The target is a bacterial sensory transduction regulator from Cyanobacteriota.

Target sequence: MPPEIDVAIAASNELKPSSSFMETIQTVISGMDSDKTAVVNQTNDTWKFKYGTVEVIVNITGDQPTDTFTVLSTVLTYPVKDEARLTKLLLEKNASETFEAHFAIQNDQVIVIATRSVEDLSAAEISRLITIVSAIADTNDEALIAEFKA

Starting minibinder sequence: DEEYREELDRLLLINRDLSRRLEARAELIEEFKQRGRPKRAIRLIEENYENFAKMKAENLEKIRELMEDEKRRQ

Every structure and every verdict on binding below comes from prediction, and none has been measured.

## Candidate 1: I45Y

Problem: The starting design is the first parent. How does it fare with I45Y, which puts an aromatic ring in place of a branched side chain on its second helix?

Solution: The mutation is disfavored by the calculation and is dropped. Neither design can be placed reliably on the target, so no contacts explain the difference.

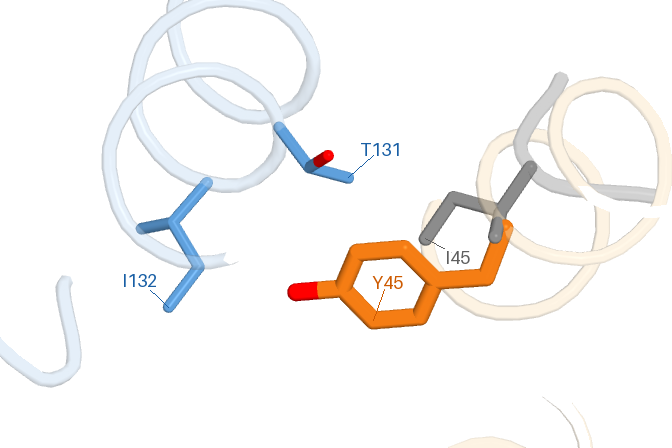
I45Y near target T131 and I132, with the old side chain in gray, the new one in orange and target residues in blue. These views use one predicted model apiece and draw its polar contacts as dashes; a bond that most other predictions lack is treated as absent in the text.

## Candidate 2: R25H and F32V

Problem: What happens when R25H and F32V shorten two side chains on the binder's first helix?

Solution: The calculation has no real preference, and the parent stays. With or without these mutations, the binder's position on the target is uncertain, so the tie says little about either site.

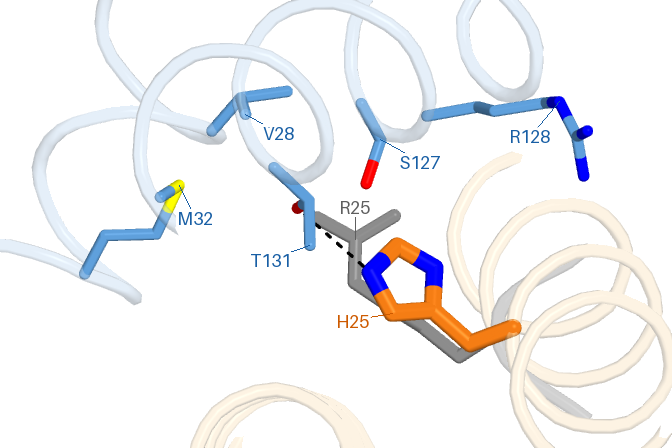
R25H with target V28, M32, S127, R128 and T131.

## Candidate 3: I14Y and R20E

Problem: On the first helix, I14Y introduces a ring bearing a hydroxyl, and R20E turns a positive charge negative. How does the pair compare with the parent?

Solution: It is strongly favored by the calculation and becomes the new parent. The binder now takes a well-defined position, although its Y14 only grazes target T27 and its E20 has no lasting partner on the target. Such sparse contacts do not explain the gain, and neither mutation can be credited alone.

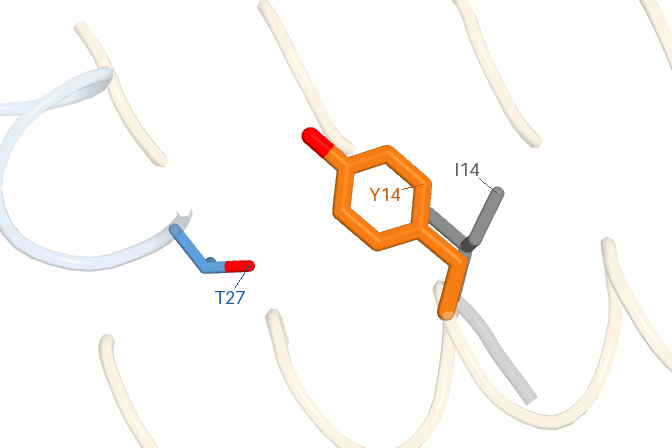
I14Y beside target T27.

## Candidate 4: N48F and F52M

Problem: On the second helix, N48F trades an amide for a ring, while F52M trades a ring for a flexible chain. What is the result?

Solution: The calculation strongly disfavors the pair. In the parent, binder N48 rests against target M32 and Y51 and hydrogen-bonds to the latter, while binder F52 covers target T27, V28 and G31. The candidate has no dependable placement. Phenylalanine cannot make the amide's hydrogen bond, which may contribute, but the two effects are not separated here.

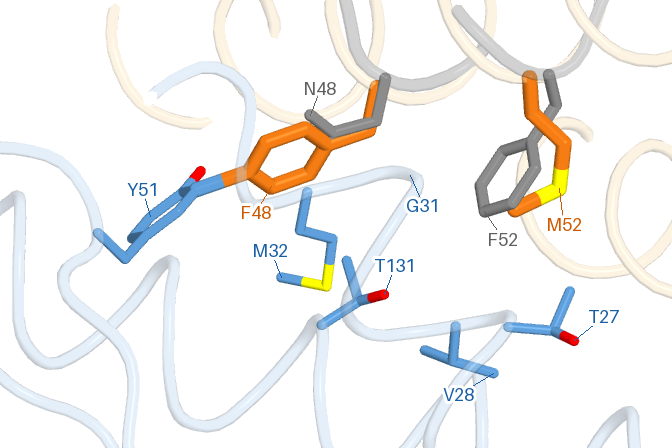
N48F and F52M among target T27, V28, G31, M32, Y51 and T131.

## Candidate 5: N48A

Problem: What does N48A do alone, cutting this second-helix side chain back to a methyl group?

Solution: It is heavily disfavored. Alanine loses the hydrogen bond to target Y51 and only brushes target G31 and M32. Contacts shift elsewhere too: binder R16 gains a bond to the backbone of target N13, and binder P38 leaves target T139. The likely lesson is that this site needs both the reach and the polar tip of asparagine.

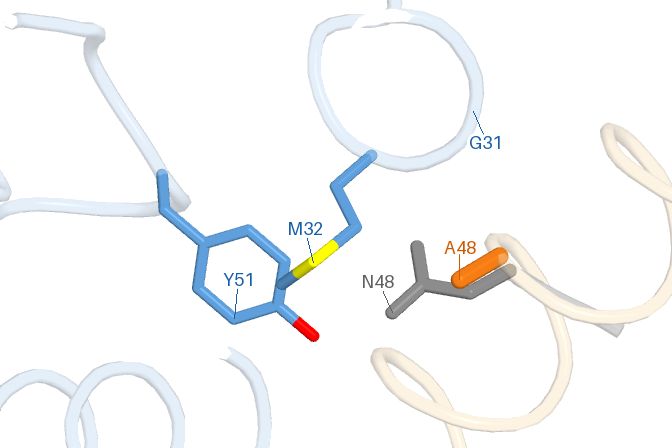
N48A with target G31, M32 and Y51.

## Candidate 6: R25M and N48A

Problem: Suppose N48A is joined by R25M, which removes a charge from the first helix. Where does the candidate stand?

Solution: Far behind the parent, in the calculation's ranking. Binder R25 hydrogen-bonds to target S127 and T131, whereas methionine merely lies against them. Binder A48 again lacks the bond to target Y51. Since N48A is strongly disfavored alone, the result need not reflect any cost of R25M.

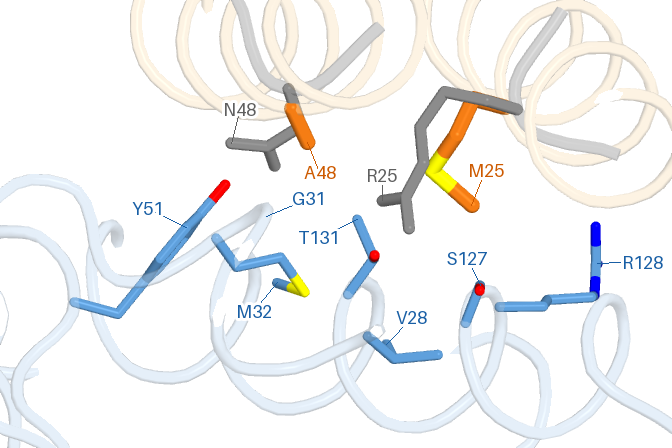
R25M and N48A with target V28, G31, M32, Y51, S127, R128 and T131.

## Candidate 7: D9L and N51H

Problem: D9L makes a first-helix position hydrophobic, and N51H puts an imidazole ring on the second helix. Which way does the calculation lean?

Solution: Sharply against the candidate, which has no clear predicted placement. In the parent, binder D9 just reaches target L15, while binder N51 sits against target G31 and hydrogen-bonds to its backbone and to target S34. The asparagine has more contacts at stake, but either mutation could be responsible.

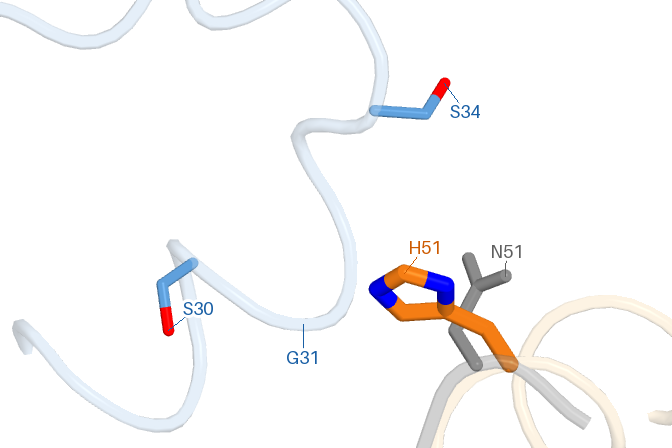
N51H beside target S30, G31 and S34.

## Candidate 8: F32I and R37K

Problem: F32I keeps a first-helix position hydrophobic, and R37K keeps a positive charge in the binder's loop. How do they fare together?

Solution: They are strongly disfavored, and the modelled complex becomes uncertain. The parent's F32 presses on target F99 and A135, and its R37 lies against target E97 and F99. Both mutations remove a flat group next to that target ring, so shape may matter here beyond charge or hydrophobicity.

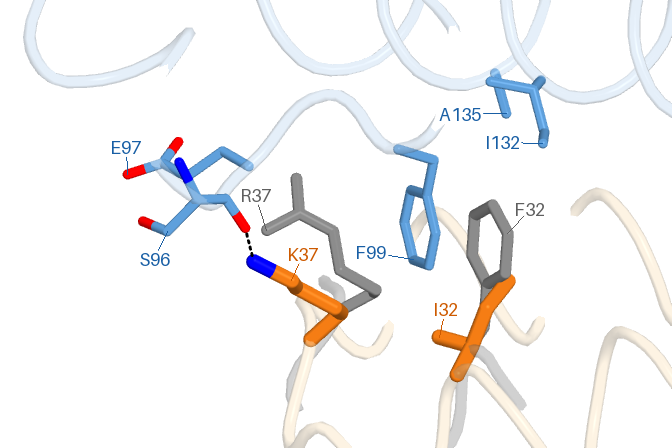
R37K and F32I with target S96, E97, F99, I132 and A135.

## Candidate 9: R40L and A41H

Problem: Early in the second helix, R40L removes a charge and A41H adds bulk. What follows?

Solution: The calculation disfavors this candidate by a wide margin. The parent's R40 forms a salt bridge with target D138 and leans on target T139, while its A41 lightly meets target A135 and T139. After mutation, no trustworthy arrangement emerges. Leucine cannot keep the charge pair and histidine may crowd the target helix; either could explain the loss.

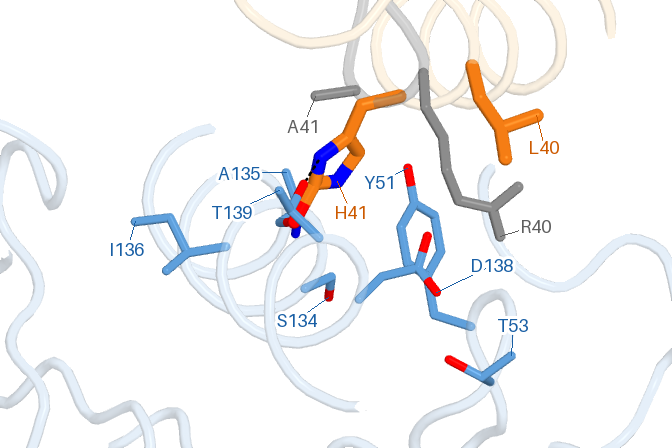
A41H and R40L with target Y51, T53, S134, A135, I136, D138 and T139.

## Candidate 10: R37I and N48A

Problem: How does the binder respond to R37I, a branched hydrophobic residue in the loop, combined with N48A on the second helix?

Solution: The combination is strongly disfavored. The parent's R37 contacts target E97 and F99, and its N48 contacts target M32 and Y51, but the candidate cannot be positioned with confidence. N48A is costly enough alone that the share due to R37I remains unknown.

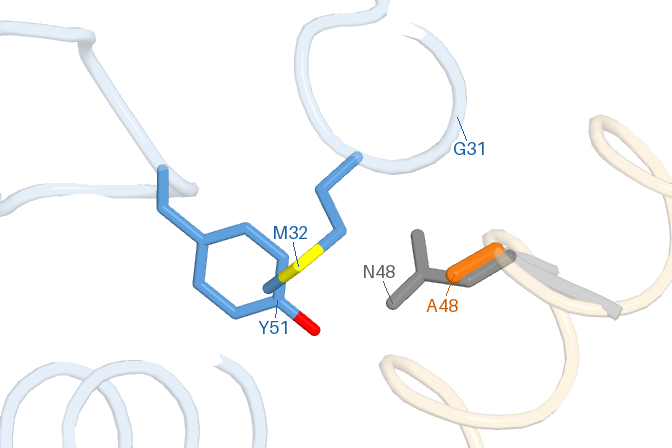
N48A near target G31, M32 and Y51.

## Candidate 11: Y14F

Problem: Y14F removes only a hydroxyl from the first helix. Does the prediction change?

Solution: Yes, phenylalanine is strongly disfavored. It sits more firmly against target T27 than tyrosine does, and binder R37 gains a salt bridge with target E97, but binder R21 loses target A123 and S127. The hydroxyl appears to matter, yet it makes no modelled hydrogen bond to the target, so the contacts leave the reason open.

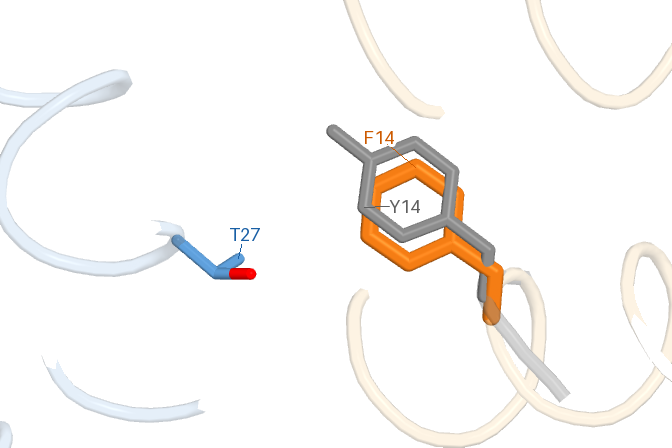
Y14F next to target T27.

## Candidate 12: R21E

Problem: What comes of reversing a charge in the middle of the first helix with R21E?

Solution: The mutation is favored by the calculation and joins I14Y and R20E in the parent. Arginine rests against target A123 and S127, whereas glutamate hydrogen-bonds to that serine. A carboxylate is a good acceptor for a hydroxyl, which may outweigh the packing lost elsewhere, including that of binder L13 on target L15 and binder F52 on target T27.

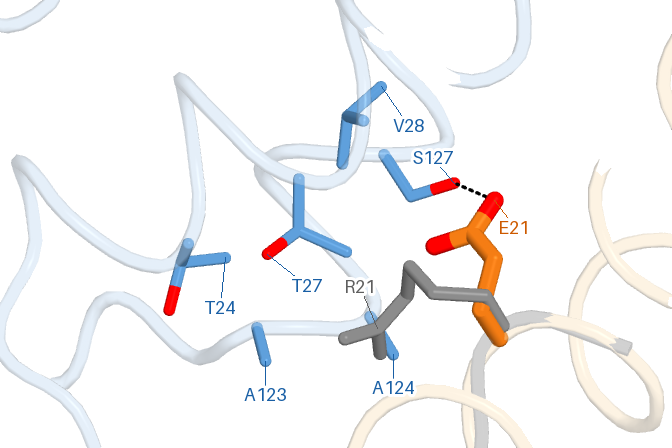
R21E with target T24, T27, V28, A123, A124 and S127.

## Candidate 13: R25T

Problem: One helical turn along, R25T substitutes a short polar side chain for a long charged one. What is its effect?

Solution: It is neither favored nor disfavored, so arginine stays. Threonine gives up the hydrogen bonds to target S127 and T131 and only skims the serine. Those bonds may be dispensable, or new packing, such as binder L44 against target D138, may compensate.

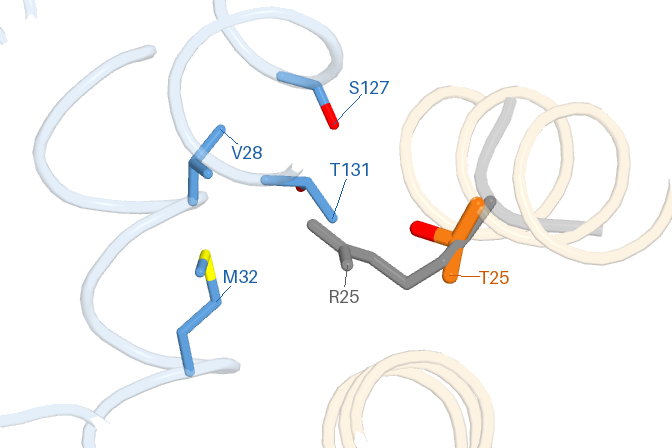
R25T with target V28, M32, S127 and T131.

## Candidate 14: E31S and R40G

Problem: E31S and R40G each take a charged side chain off one helix. How is this candidate judged?

Solution: The calculation heavily disfavors it. Binder E31 lies against target F99 and pairs with target R128, while binder R40 pairs with target D138. Serine scarcely reaches the glutamate's partners, and glycine only grazes target T139. Losing both salt bridges is a plausible cause, though glycine may also loosen the helix.

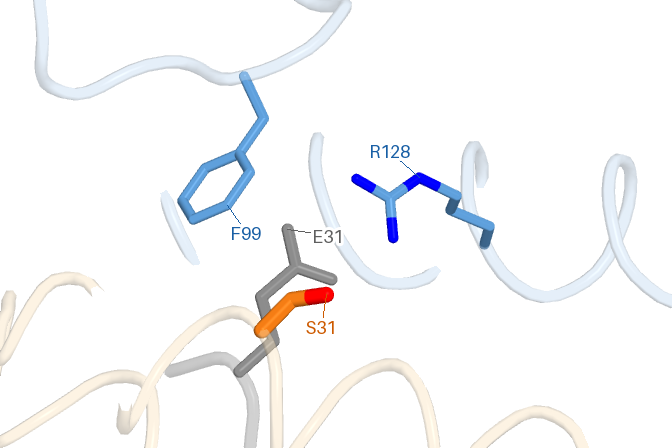
E31S beside target F99 and R128.

## Candidate 15: I45P and N51H

Problem: What happens when I45P and N51H bring proline and histidine into the second helix?

Solution: The pair is disfavored. Binder I45 sits against target T131, but proline makes only faint contact with target Y51. Histidine keeps the asparagine's bond to the backbone of target G31, while the bond to target S34 gives way to simple packing. Either loss could contribute, as could proline's tendency to disrupt helices.

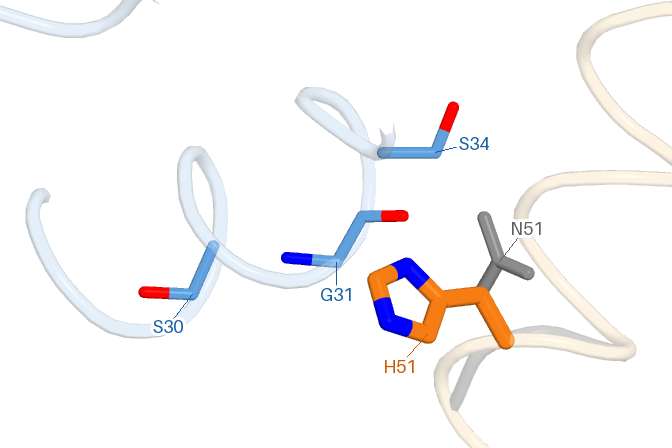
N51H with target S30, G31 and S34.

## Candidate 16: E31D and R40D

Problem: E31D shortens an acid on the first helix, and R40D reverses a charge on the second. How do they compare with the parent?

Solution: They are disfavored by a large margin. Binder D31 keeps the salt bridge to target R128 but loses target F99. Binder D40 cannot pair with target D138 and hardly meets target T139. Binder R35 also comes close to the like-charged target R128. Every candidate that replaces binder R40 fares much worse, suggesting that its salt bridge matters, though none changes it alone.

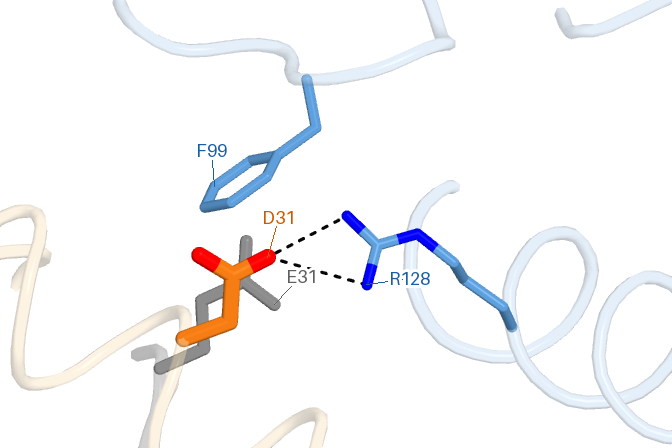
E31D near target F99 and R128.

## Candidate 17: F52N

Problem: F52N exchanges a second-helix ring for a small amide. What does the calculation make of it?

Solution: The two designs come out about level, and the parent is kept. Phenylalanine covers target V28 and G31, while asparagine finds no consistent partner. Other contacts rearrange: binder L13 gains target L15 and S18, and binder E21 loses its bond to target S127. The gains and losses may cancel.

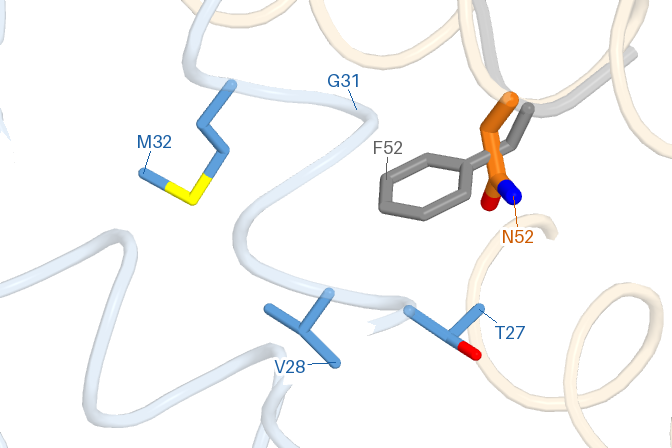
F52N with target T27, V28, G31 and M32.

## Candidate 18: L60Y

Problem: Farther along the second helix, L60Y installs a larger, aromatic side chain. Which design is preferred?

Solution: Neither is clearly favored, so leucine remains. It touches target M1, whereas tyrosine lies against target I5 and I9 and hydrogen-bonds to target D6. The contacts do not explain why this richer arrangement brings no predicted benefit.

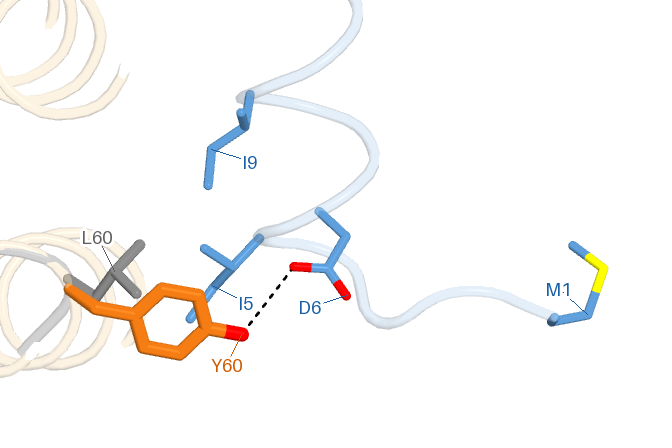
L60Y with target M1, I5, D6 and I9.

## Candidate 19: D17H

Problem: How does D17H fare, replacing a first-helix acid with an imidazole ring?

Solution: The calculation is essentially indifferent, and the mutation is not carried forward. Aspartate's hydrogen bond to target S19 is exchanged for packing against target T24 and T27, while binder L13 and R16 settle against target P17. One set of contacts seems to stand in for the other.

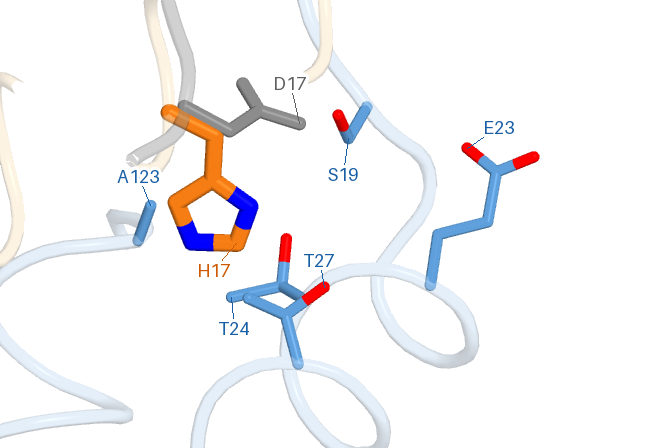
D17H with target S19, E23, T24, T27 and A123.

## The resulting design

The best design overall is candidate 12, which carries I14Y, R20E and R21E. It is strongly favored over the start and has a confidently predicted interface.

Final sequence: DEEYREELDRLLLYNRDLSEELEARAELIEEFKQRGRPKRAIRLIEENYENFAKMKAENLEKIRELMEDEKRRQ

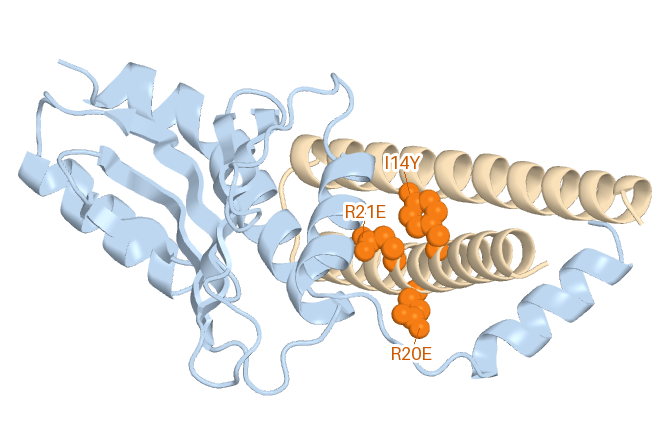
The final complex, with the target in pale blue, the binder in pale orange and side chains that differ from the start as orange spheres.

## What this target wants

Single mutations give the clearest guidance. The predictions favor asparagine over alanine at binder position 48, where it reaches target M32 and hydrogen-bonds to target Y51. They prefer tyrosine to phenylalanine at position 14, near target T27, and glutamate to arginine at position 21, facing target S127.

Paired mutations give less certain support to the rest. The predictions favor keeping complementary charges, with binder E31 opposite target R128 and binder R40 opposite target D138. They also favor the flat groups of binder F32 and R37 around target F99, the hydrophobic binder I45 against target T131, and the amide of binder N51 beside target G31 and S34.

Binder positions 17, 25, 52 and 60 each accept a quite different side chain with little computed change, so a visible contact is not always a necessary one. The changes to avoid, by these predictions, are trimming binder N48, removing the hydroxyl of binder Y14 and, more tentatively, breaking the salt bridges, reshaping the residues around target F99, or placing proline or glycine in the second helix.